Side-chain swaps in a minibinder against a DUF2513 domain-containing protein

The target is a DUF2513 domain-containing protein from Burkholderiaceae: MRIDHDYIKRMIDVILSHPSPTFTIEDFDSAGLPYQTPEFEFHMKLFDDQGLIEQDDGDPGFGLTKGIDGYASWSVLPLRLTSRGHDFGEAVSDKSVWEKVRKELPGAAMSSLVTVSVGLFQAYAKNKLGLN

The starting design is a minibinder of 94 residues: GKKEILRKILKDNYGIKDEVFEKLKGKKKAEFKRIAPKELHDELVKKNGEKVLKNWPKMVEIYKELEKEIPEDTIEGKIAKVLANMRITKPANQ

Predicted complex (target, then binder):
């Protein structure tokens, strides 16, 4: 399965539009991103791998348990963005940043998407403030 | 009391064996959180097969009804809380 930039954007939109600092897998389901899909598992794993999300109580994992039987289970846990996750989320939410990243990095690894998006967002903010 | 009622429901309706209760009973909070989801997942699917997908809403209802009266430090209460928040799925390509 390949990284889907539009899926990432939709996930970020769900998280940032949520009125609480925490969210659950049910919030994605309510927004049309059902957690019972390979796409959701794949992209949530990428967010966790990059340290973008964590459990609200600081424990590791994001609620996914893989059984030996080919079944999986999700624990409905309060999750939050890490500070790195917020940096990425704000960058993804900037239309100029995200449109450029989507065009210039269509096959990039998740680590590159995060690093370049945040860096570009910071560069644009410096230019707007005249800090160079 | 409520603990014994919940123990009976977990055993009779969800097939949670006594050895699972004993295995989890002595775990510290962090270790319990790490291992209980998989232990309970495997036990439920092993006992119920695909029927596990149909039985799930009932545990949520049972936990919601009893949560105010269940001591959180009992193994029965801890297991019921994990099960109430668990959503078992069959992956599309697995």
């Amino acid at each position: 399965m390949r990284i889907d930039h539009d899926y990432i954007k939709r996930m970020i939109d769900v998280i940032l539009s949520h009125p609480s600092p925490t969210f659950t897998i049910e919030d994605f389901d309510s927004a049309g991103l059902p957690y019972q899909t390979p796409e959701f598992e794949f992209h949530m794993k990428l967010f966790d791998d990059q340290g973008l999300i964590e459990q609200d109580d600081g424990d590791p994992g994001f609620g996914l348990t893989k059984g030996i039987d080919g079944y999986a289970s999700w624990s409905v846990l309060p999750l939050r963005l890490t500070s790195r996750g917020h940096d990425f989320g704000e960058a993804v939410s900037d239309k100029s940043v995200w449109e450029k990243v989507r065009k210039e990095l269509p096959g990039a690894a998740m680590s590159s998407l995060v690093t370049v998006s945040v860096g570009l967002f910071q560069a644009y903010a410096k230019n707007k403030l005249g800090l160079n | 009391g409520k603990k014994e009622i919940l123990r009976k429901i977990l055993k009779d309706n969800y097939g949670i064996k006594d050895e699972v209760f004993e295995k989890l009973k002595g775990k510290k909070k962090a270790e319990f959180k790490r291992i209980a989801p998989k232990e309970l997942h495997d036990e439920l699917v092993k006992k119920n097969g695909e029927k596990v997908l149909k039985n799930w809403p009932k545990m949520v209802e049972i936990y919601k009804e009893l949560e105010k009266e269940i001591p959180e430090d009992t193994i029965e209460g801890k297991i019921a809380k994990v099960l109430a928040n668990m959503r078992i799925t069959k992956p599309a390509n697995q």

The site centres on a target strand running from Y71 to S75, with the loops around it. The binder lays its own short strand alongside, and binder N85, R87 and T89 make backbone hydrogen bonds with target V76, W74 and A72, respectively. The binder's third helix lies against target T65, Y71 and S73 and reaches the acidic pair D57 and D59. Every structure and every change in binding here comes from computation, not measurement.

Each round makes one or more swaps in the parent sequence, meaning the best design so far, and is judged against it.

Round 1 is K33E, for which predicted binding to the target is lower. Binder K33, in the third helix, forms salt bridges with target D57 and D59. Glutamate puts a negative charge beside both aspartates, so attraction probably turns into repulsion, and the variant cannot be placed reliably on the target. K33 stays.

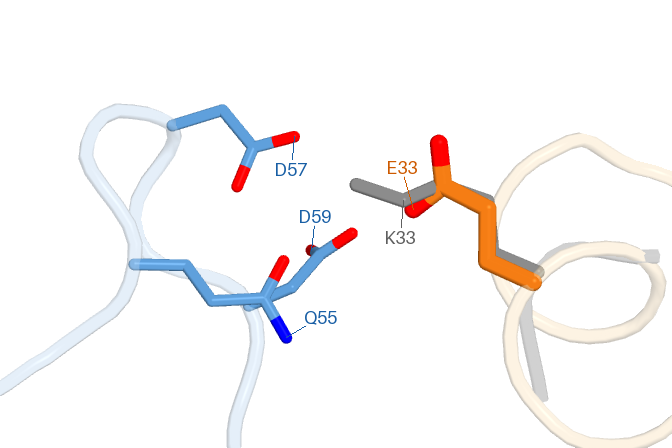
Binder K33E near target Q55, D57 and D59, with the old side chain in gray, the new one in orange and the target's residues in blue. The close-ups each come from a single predicted structure, whose polar contacts are dashed; the description keeps to bonds found in a majority of the models.

In round 2, N85E is predicted to make the binder hold the target far less well. Binder N85, in the fifth helix just before the strand, shares a backbone hydrogen bond with target V76. Glutamate could in principle keep that bond, yet no dependable complex emerges. The old contact does not explain this, though extra negative charge may be unwelcome at an already acidic site. The swap is dropped.

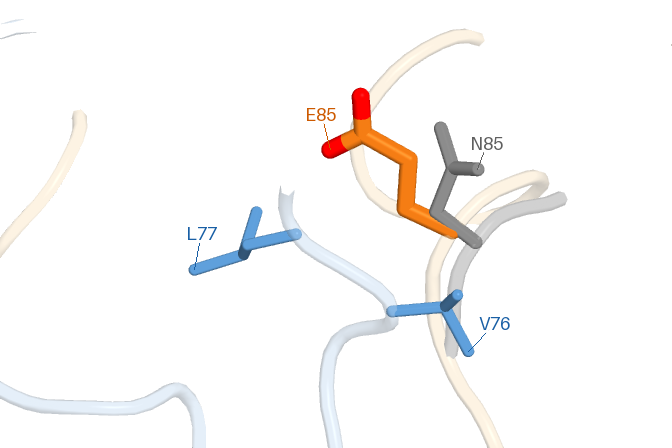
Binder N85E beside target V76 and L77.

Round 3 compares K33V, K38L and R87L with the parent sequence, and the computed outcome is strongly negative for binding. Binder K33 pairs with the target's aspartates, K38 rests on target T65, and R87 forms a salt bridge with target E26 while lying against Y35 and V76. The hydrophobic replacements cannot form salt bridges, a likely reason the variant has no clear position on the target. The blame cannot be divided among them, and none is kept.

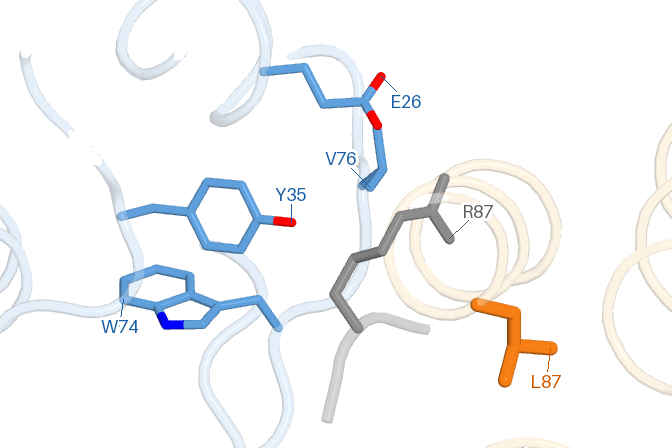
Binder R87L, overlaid on the earlier design's pose, with target E26, Y35, W74 and V76.

In the round 4 variant, with V45N, M86Y and K90W, modelled recognition of the target is much poorer. Binder V45 in the third helix and K90 in the strand both touch target Y71, while binder M86 touches target S73. A polar group and two large rings may fit badly around this strand, but the bound arrangement is too uncertain to tell. The parent sequence stands.

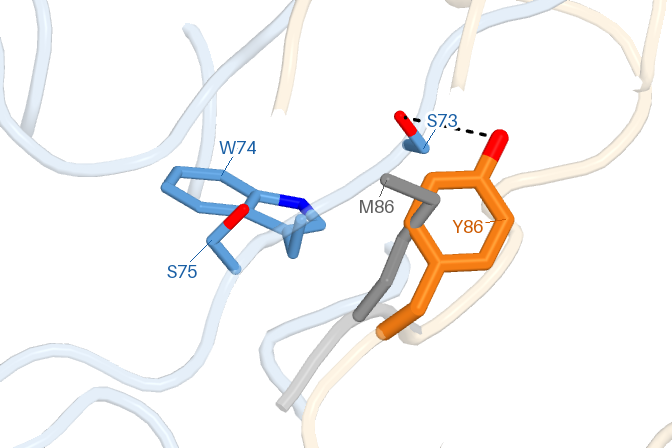
Binder M86Y with target S73, W74 and S75.

The T89V variant of round 5 looks, in prediction, like a far better binder. Binder T89 touches target Q36 and hydrogen-bonds to the backbone of A72 through both its backbone and its hydroxyl. Valine replaces that hydroxyl with a methyl group, keeps the backbone bond, and nestles among target Y35, Q36, A72 and W74. This partly aromatic pocket seems to reward nonpolar contact more than the lost hydrogen bond. Binder D42, V45 and K46 also gain contact with target I68. T89V enters the parent sequence.

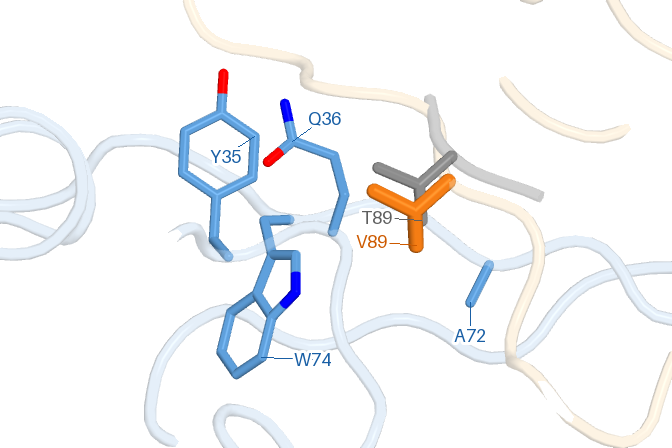
Binder T89V among target Y35, Q36, A72 and W74.

Here is the call for round 6, G49Y with V52E: predicted binding is down. Both sit in the binder's fourth helix, near target Y71. The new tyrosine reaches the ring that glycine only grazes, but glutamate gives up valine's contact with it, and binder V45 loses touch with it too. The losses around target Y71 may outweigh the gain. Neither swap is kept.

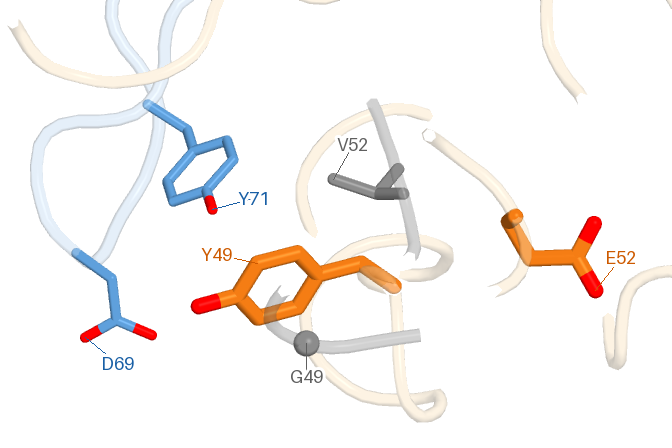
Binder G49Y and V52E near target D69 and Y71.

For K38Y, in round 7, computed binding is much lower. Tyrosine rests on target T65 just as lysine does, and binder K33 gains a hydrogen bond to target Q55. However, binder D42 and V45 lose their hold on target I68, which suggests that the bulky ring disturbs how the third helix meets that loop. K38 stays.

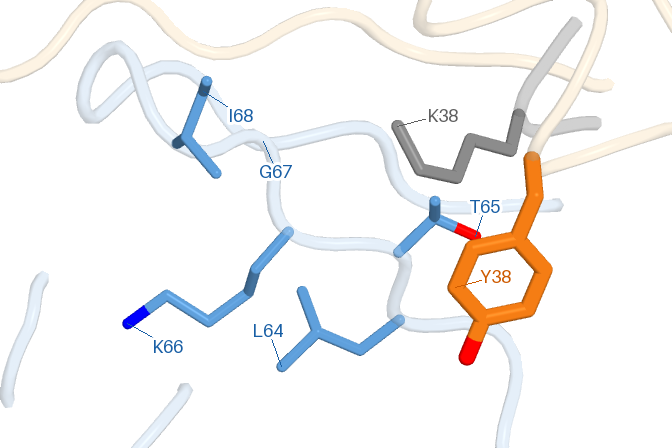
Binder K38Y along target L64 to I68.

In round 8, Q94N is expected to leave binding about the same. Binder Q94, at the end of the chain, only brushes target D69 and G70, and the shorter asparagine makes no lasting contact. There seems to be little here to lose, and the parent sequence is unchanged.

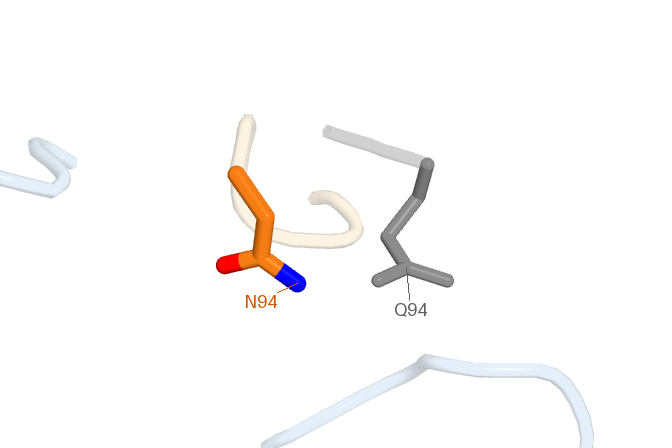
Binder Q94N, with the old binder overlaid on the new pose and no target residue near enough to draw.

Round 9 sets A30E, N48G and V89T against the parent sequence, with a computed outcome that is strongly negative. Binder positions 30 and 48 make no stable contact with the target before or after. Threonine at 89 regains its extra hydrogen bond to target A72 but loses the close fit against Y35, A72 and W74. Since this reverses round 5, V89T is the likely main cause. All three are discarded.

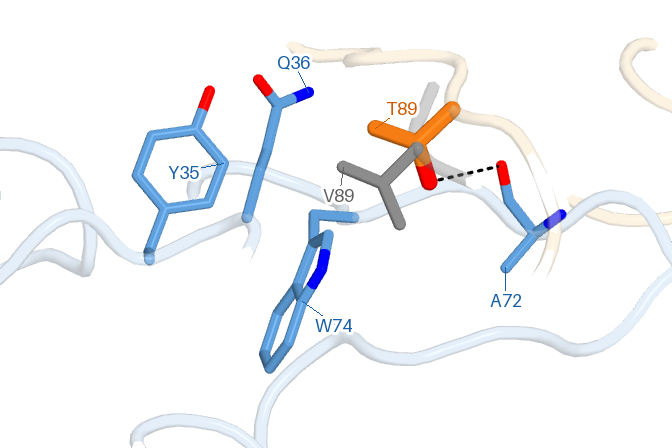
Binder V89T among target Y35, Q36, A72 and W74.

With G49P and P91L, in round 10, predicted recognition of the target improves. Proline at binder position 49 sits against target Y71, which glycine hardly reaches. Binder P91, in the loop after the strand, only skims the target, whereas leucine touches target A72 and makes a backbone hydrogen bond with G70. Unlike proline, leucine has a backbone NH to donate, which may let the strand pairing extend. This round cannot separate the two swaps, and both join the parent sequence.

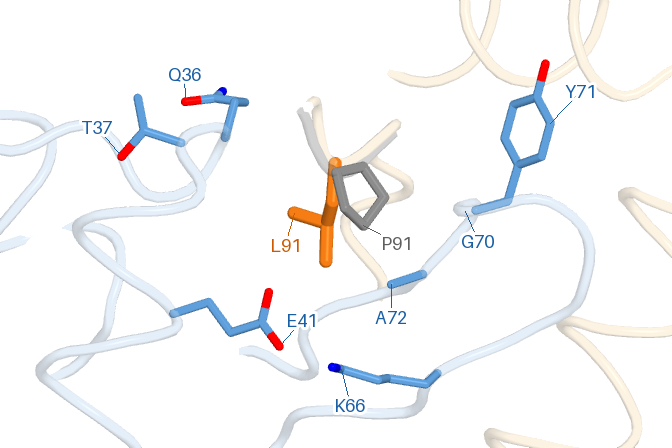
Binder P91L with nearby target residues, including E41, G70, Y71 and A72.

The round 11 variant, with D42S, L53F and M86H, is modelled as a worse binder. Serine loses a faint contact with target G67, while binder position 53 in the fourth helix still meets target Y71 and position 86 still meets S73. The damage may be indirect, since binder H41 loses its contacts with target Y71 and A72 and its hydrogen bond to S73. None of the swaps is carried forward.

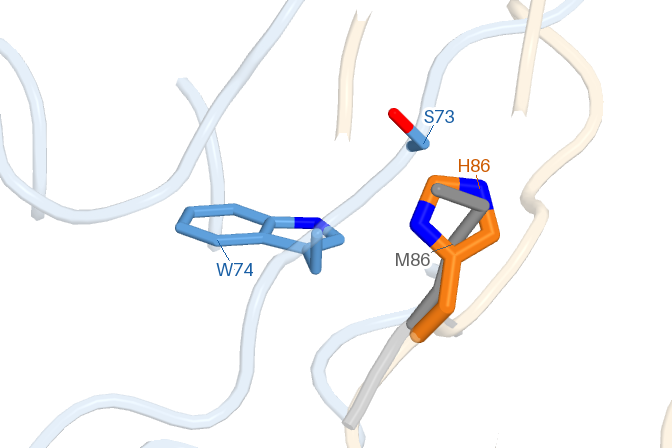
Binder M86H beside target S73 and W74.

The call for round 12, V52I with K90R, is that predicted binding is down. In this parent sequence, binder position 52 has no regular contact with the target as either residue, and arginine at 90 lies on target Y71 as lysine does. The contacts do not explain the decline. Both swaps are dropped.

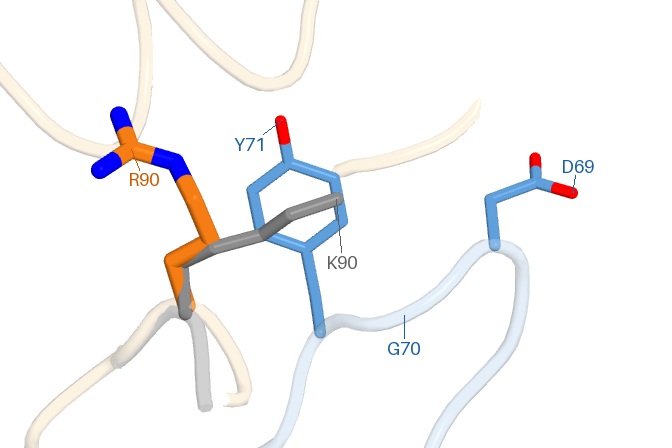
Binder K90R near target D69, G70 and Y71.

For K38Q, H41D and N85Y, in round 13, computed binding is far lower. Binder K38 touches target T65, N85 lies against target V76, and H41 spans target Y71, A72 and S73, with a hydrogen bond to the serine. The variant yields no trustworthy complex. Aspartate is shorter than histidine and negatively charged, so it plausibly fails at this central spot, but either other swap could contribute. The parent sequence stands.

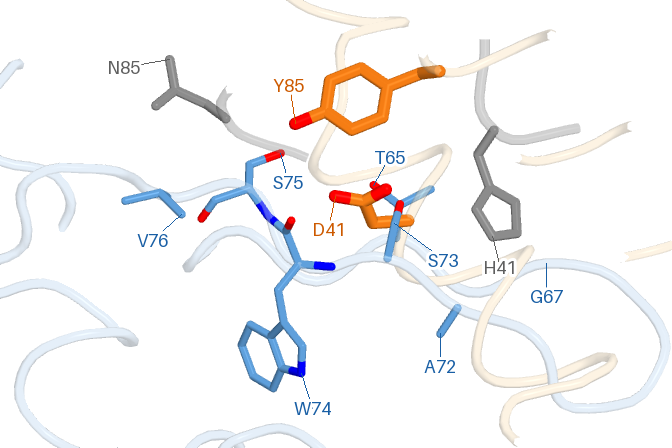
Binder H41D and N85Y, overlaid on the earlier design's pose, with target T65, G67 and A72 to V76.

In round 14, Y14F, D42N and A92P are predicted to make the binder hold the target better. Binder position 14, in the first helix, stays out of contact. Asparagine at 42 grazes target G67 as aspartate does, but removes a negative charge that lies near target D69 in the starting design. Proline at 92 keeps alanine's contact with target P38 and may stiffen the binder's tail. Binder K90 also gains contact with target G70, while L91 loses target A72. No single swap can be credited, and all three enter the parent sequence.

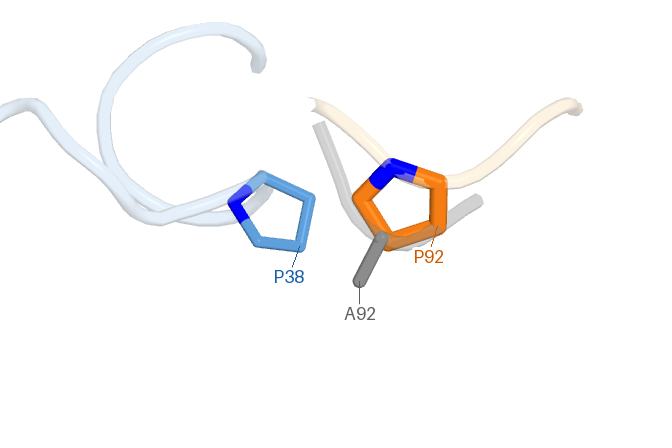
Binder A92P beside target P38.

Round 15 compares P49G with the parent sequence, and the computed effect on binding is strongly negative. Glycine all but loses proline's contact with target Y71, and binder K90 and L91 lose contact with target G70 and E41, respectively. This isolates one swap from round 10 and shows that P49 matters in the present design, probably because its ring both covers the tyrosine and restrains the backbone. P49 stays.

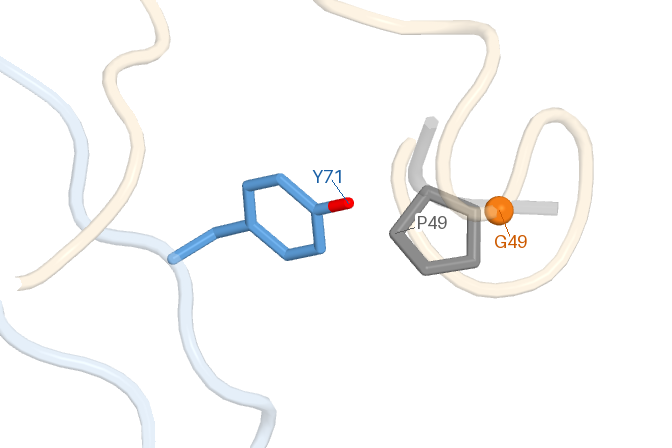
Binder P49G beside target Y71.

In the round 16 variant, with P49E and K90I, modelled recognition is much poorer. Glutamate scarcely reaches target Y71, and isoleucine keeps lysine's contact with Y71 but not with G70. Given round 15, losing the proline may be enough to explain the drop, so the effect of isoleucine remains unclear. Neither is kept.

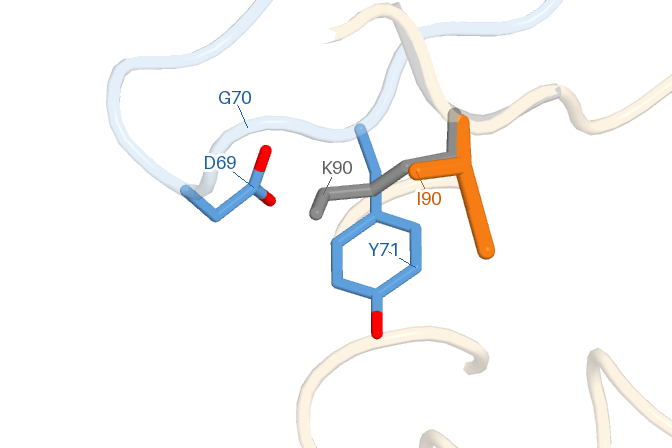
Binder K90I near target D69, G70 and Y71.

The round 17 variant, with V89Y and K90R, looks like a far worse binder in prediction. Tyrosine keeps the backbone bond to target A72 and adds a hydrogen bond to W74, but loses contact with Y35, and arginine loses target G70. Binder H41 and M86 also cease to sit against target S73. The ring may be too large for the pocket, although K90R, also present in the decline of round 12, may share the blame. Both are dropped.

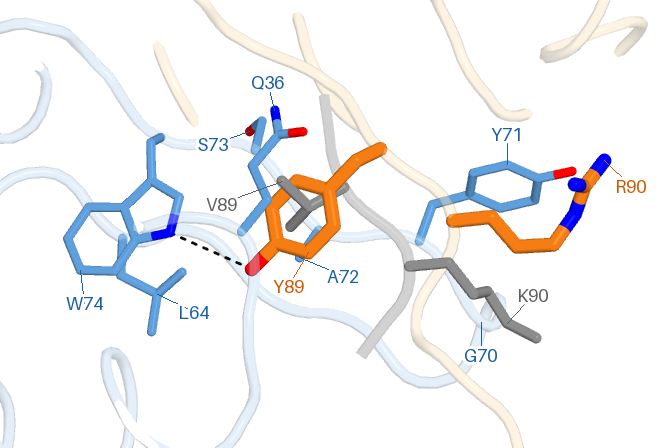
Binder V89Y and K90R with target Q36, L64 and G70 to W74.

The best design is therefore the one from round 14, carrying Y14F, D42N, G49P, T89V, P91L and A92P. It is predicted to bind far better than the start, and its interface is modelled with confidence.

Its sequence is: GKKEILRKILKDNFGIKDEVFEKLKGKKKAEFKRIAPKELHNELVKKNPEKVLKNWPKMVEIYKELEKEIPEDTIEGKIAKVLANMRIVKLPNQ

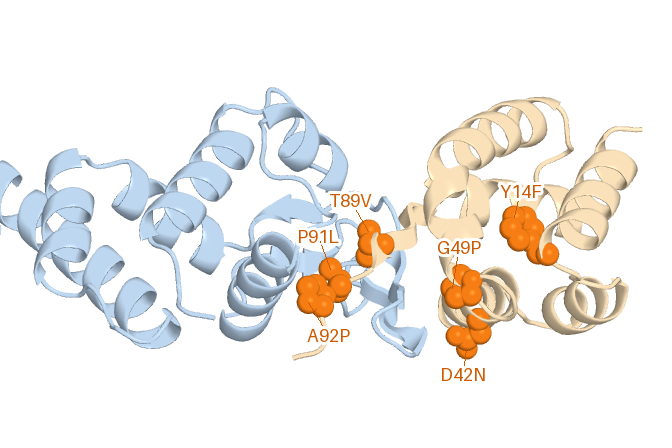
The whole final complex, with the target in pale blue, the binder in pale orange and the side chains that differ from the start as orange spheres.

The predictions favor a binder that pairs its backbone with the target strand, here through binder positions 85, 87, 89 and 91 against target V76, W74, A72 and G70. At position 89 they favor a compact nonpolar side chain, valine, for the pocket lined by target Y35 and W74. They also favor surrounding target Y71 with binder H41, P49, L53 and K90, among which the proline has the most direct support. Binder K33 supplies positive charge opposite target D57 and D59, as R87 does opposite E26. Lysine at 38 and asparagine at 85 each fare far better than the replacement tried alone there. Binder F14, N42, L91 and P92 belong to favorable combinations, but their individual worth is untested.

The predictions disfavor glutamate at binder position 33 or 85, tyrosine at 38, glycine at 49 and threonine at 89. Less certainly, because the evidence comes from combined swaps, they also disfavor large rings along the binder strand and changes that displace binder H41 from target S73.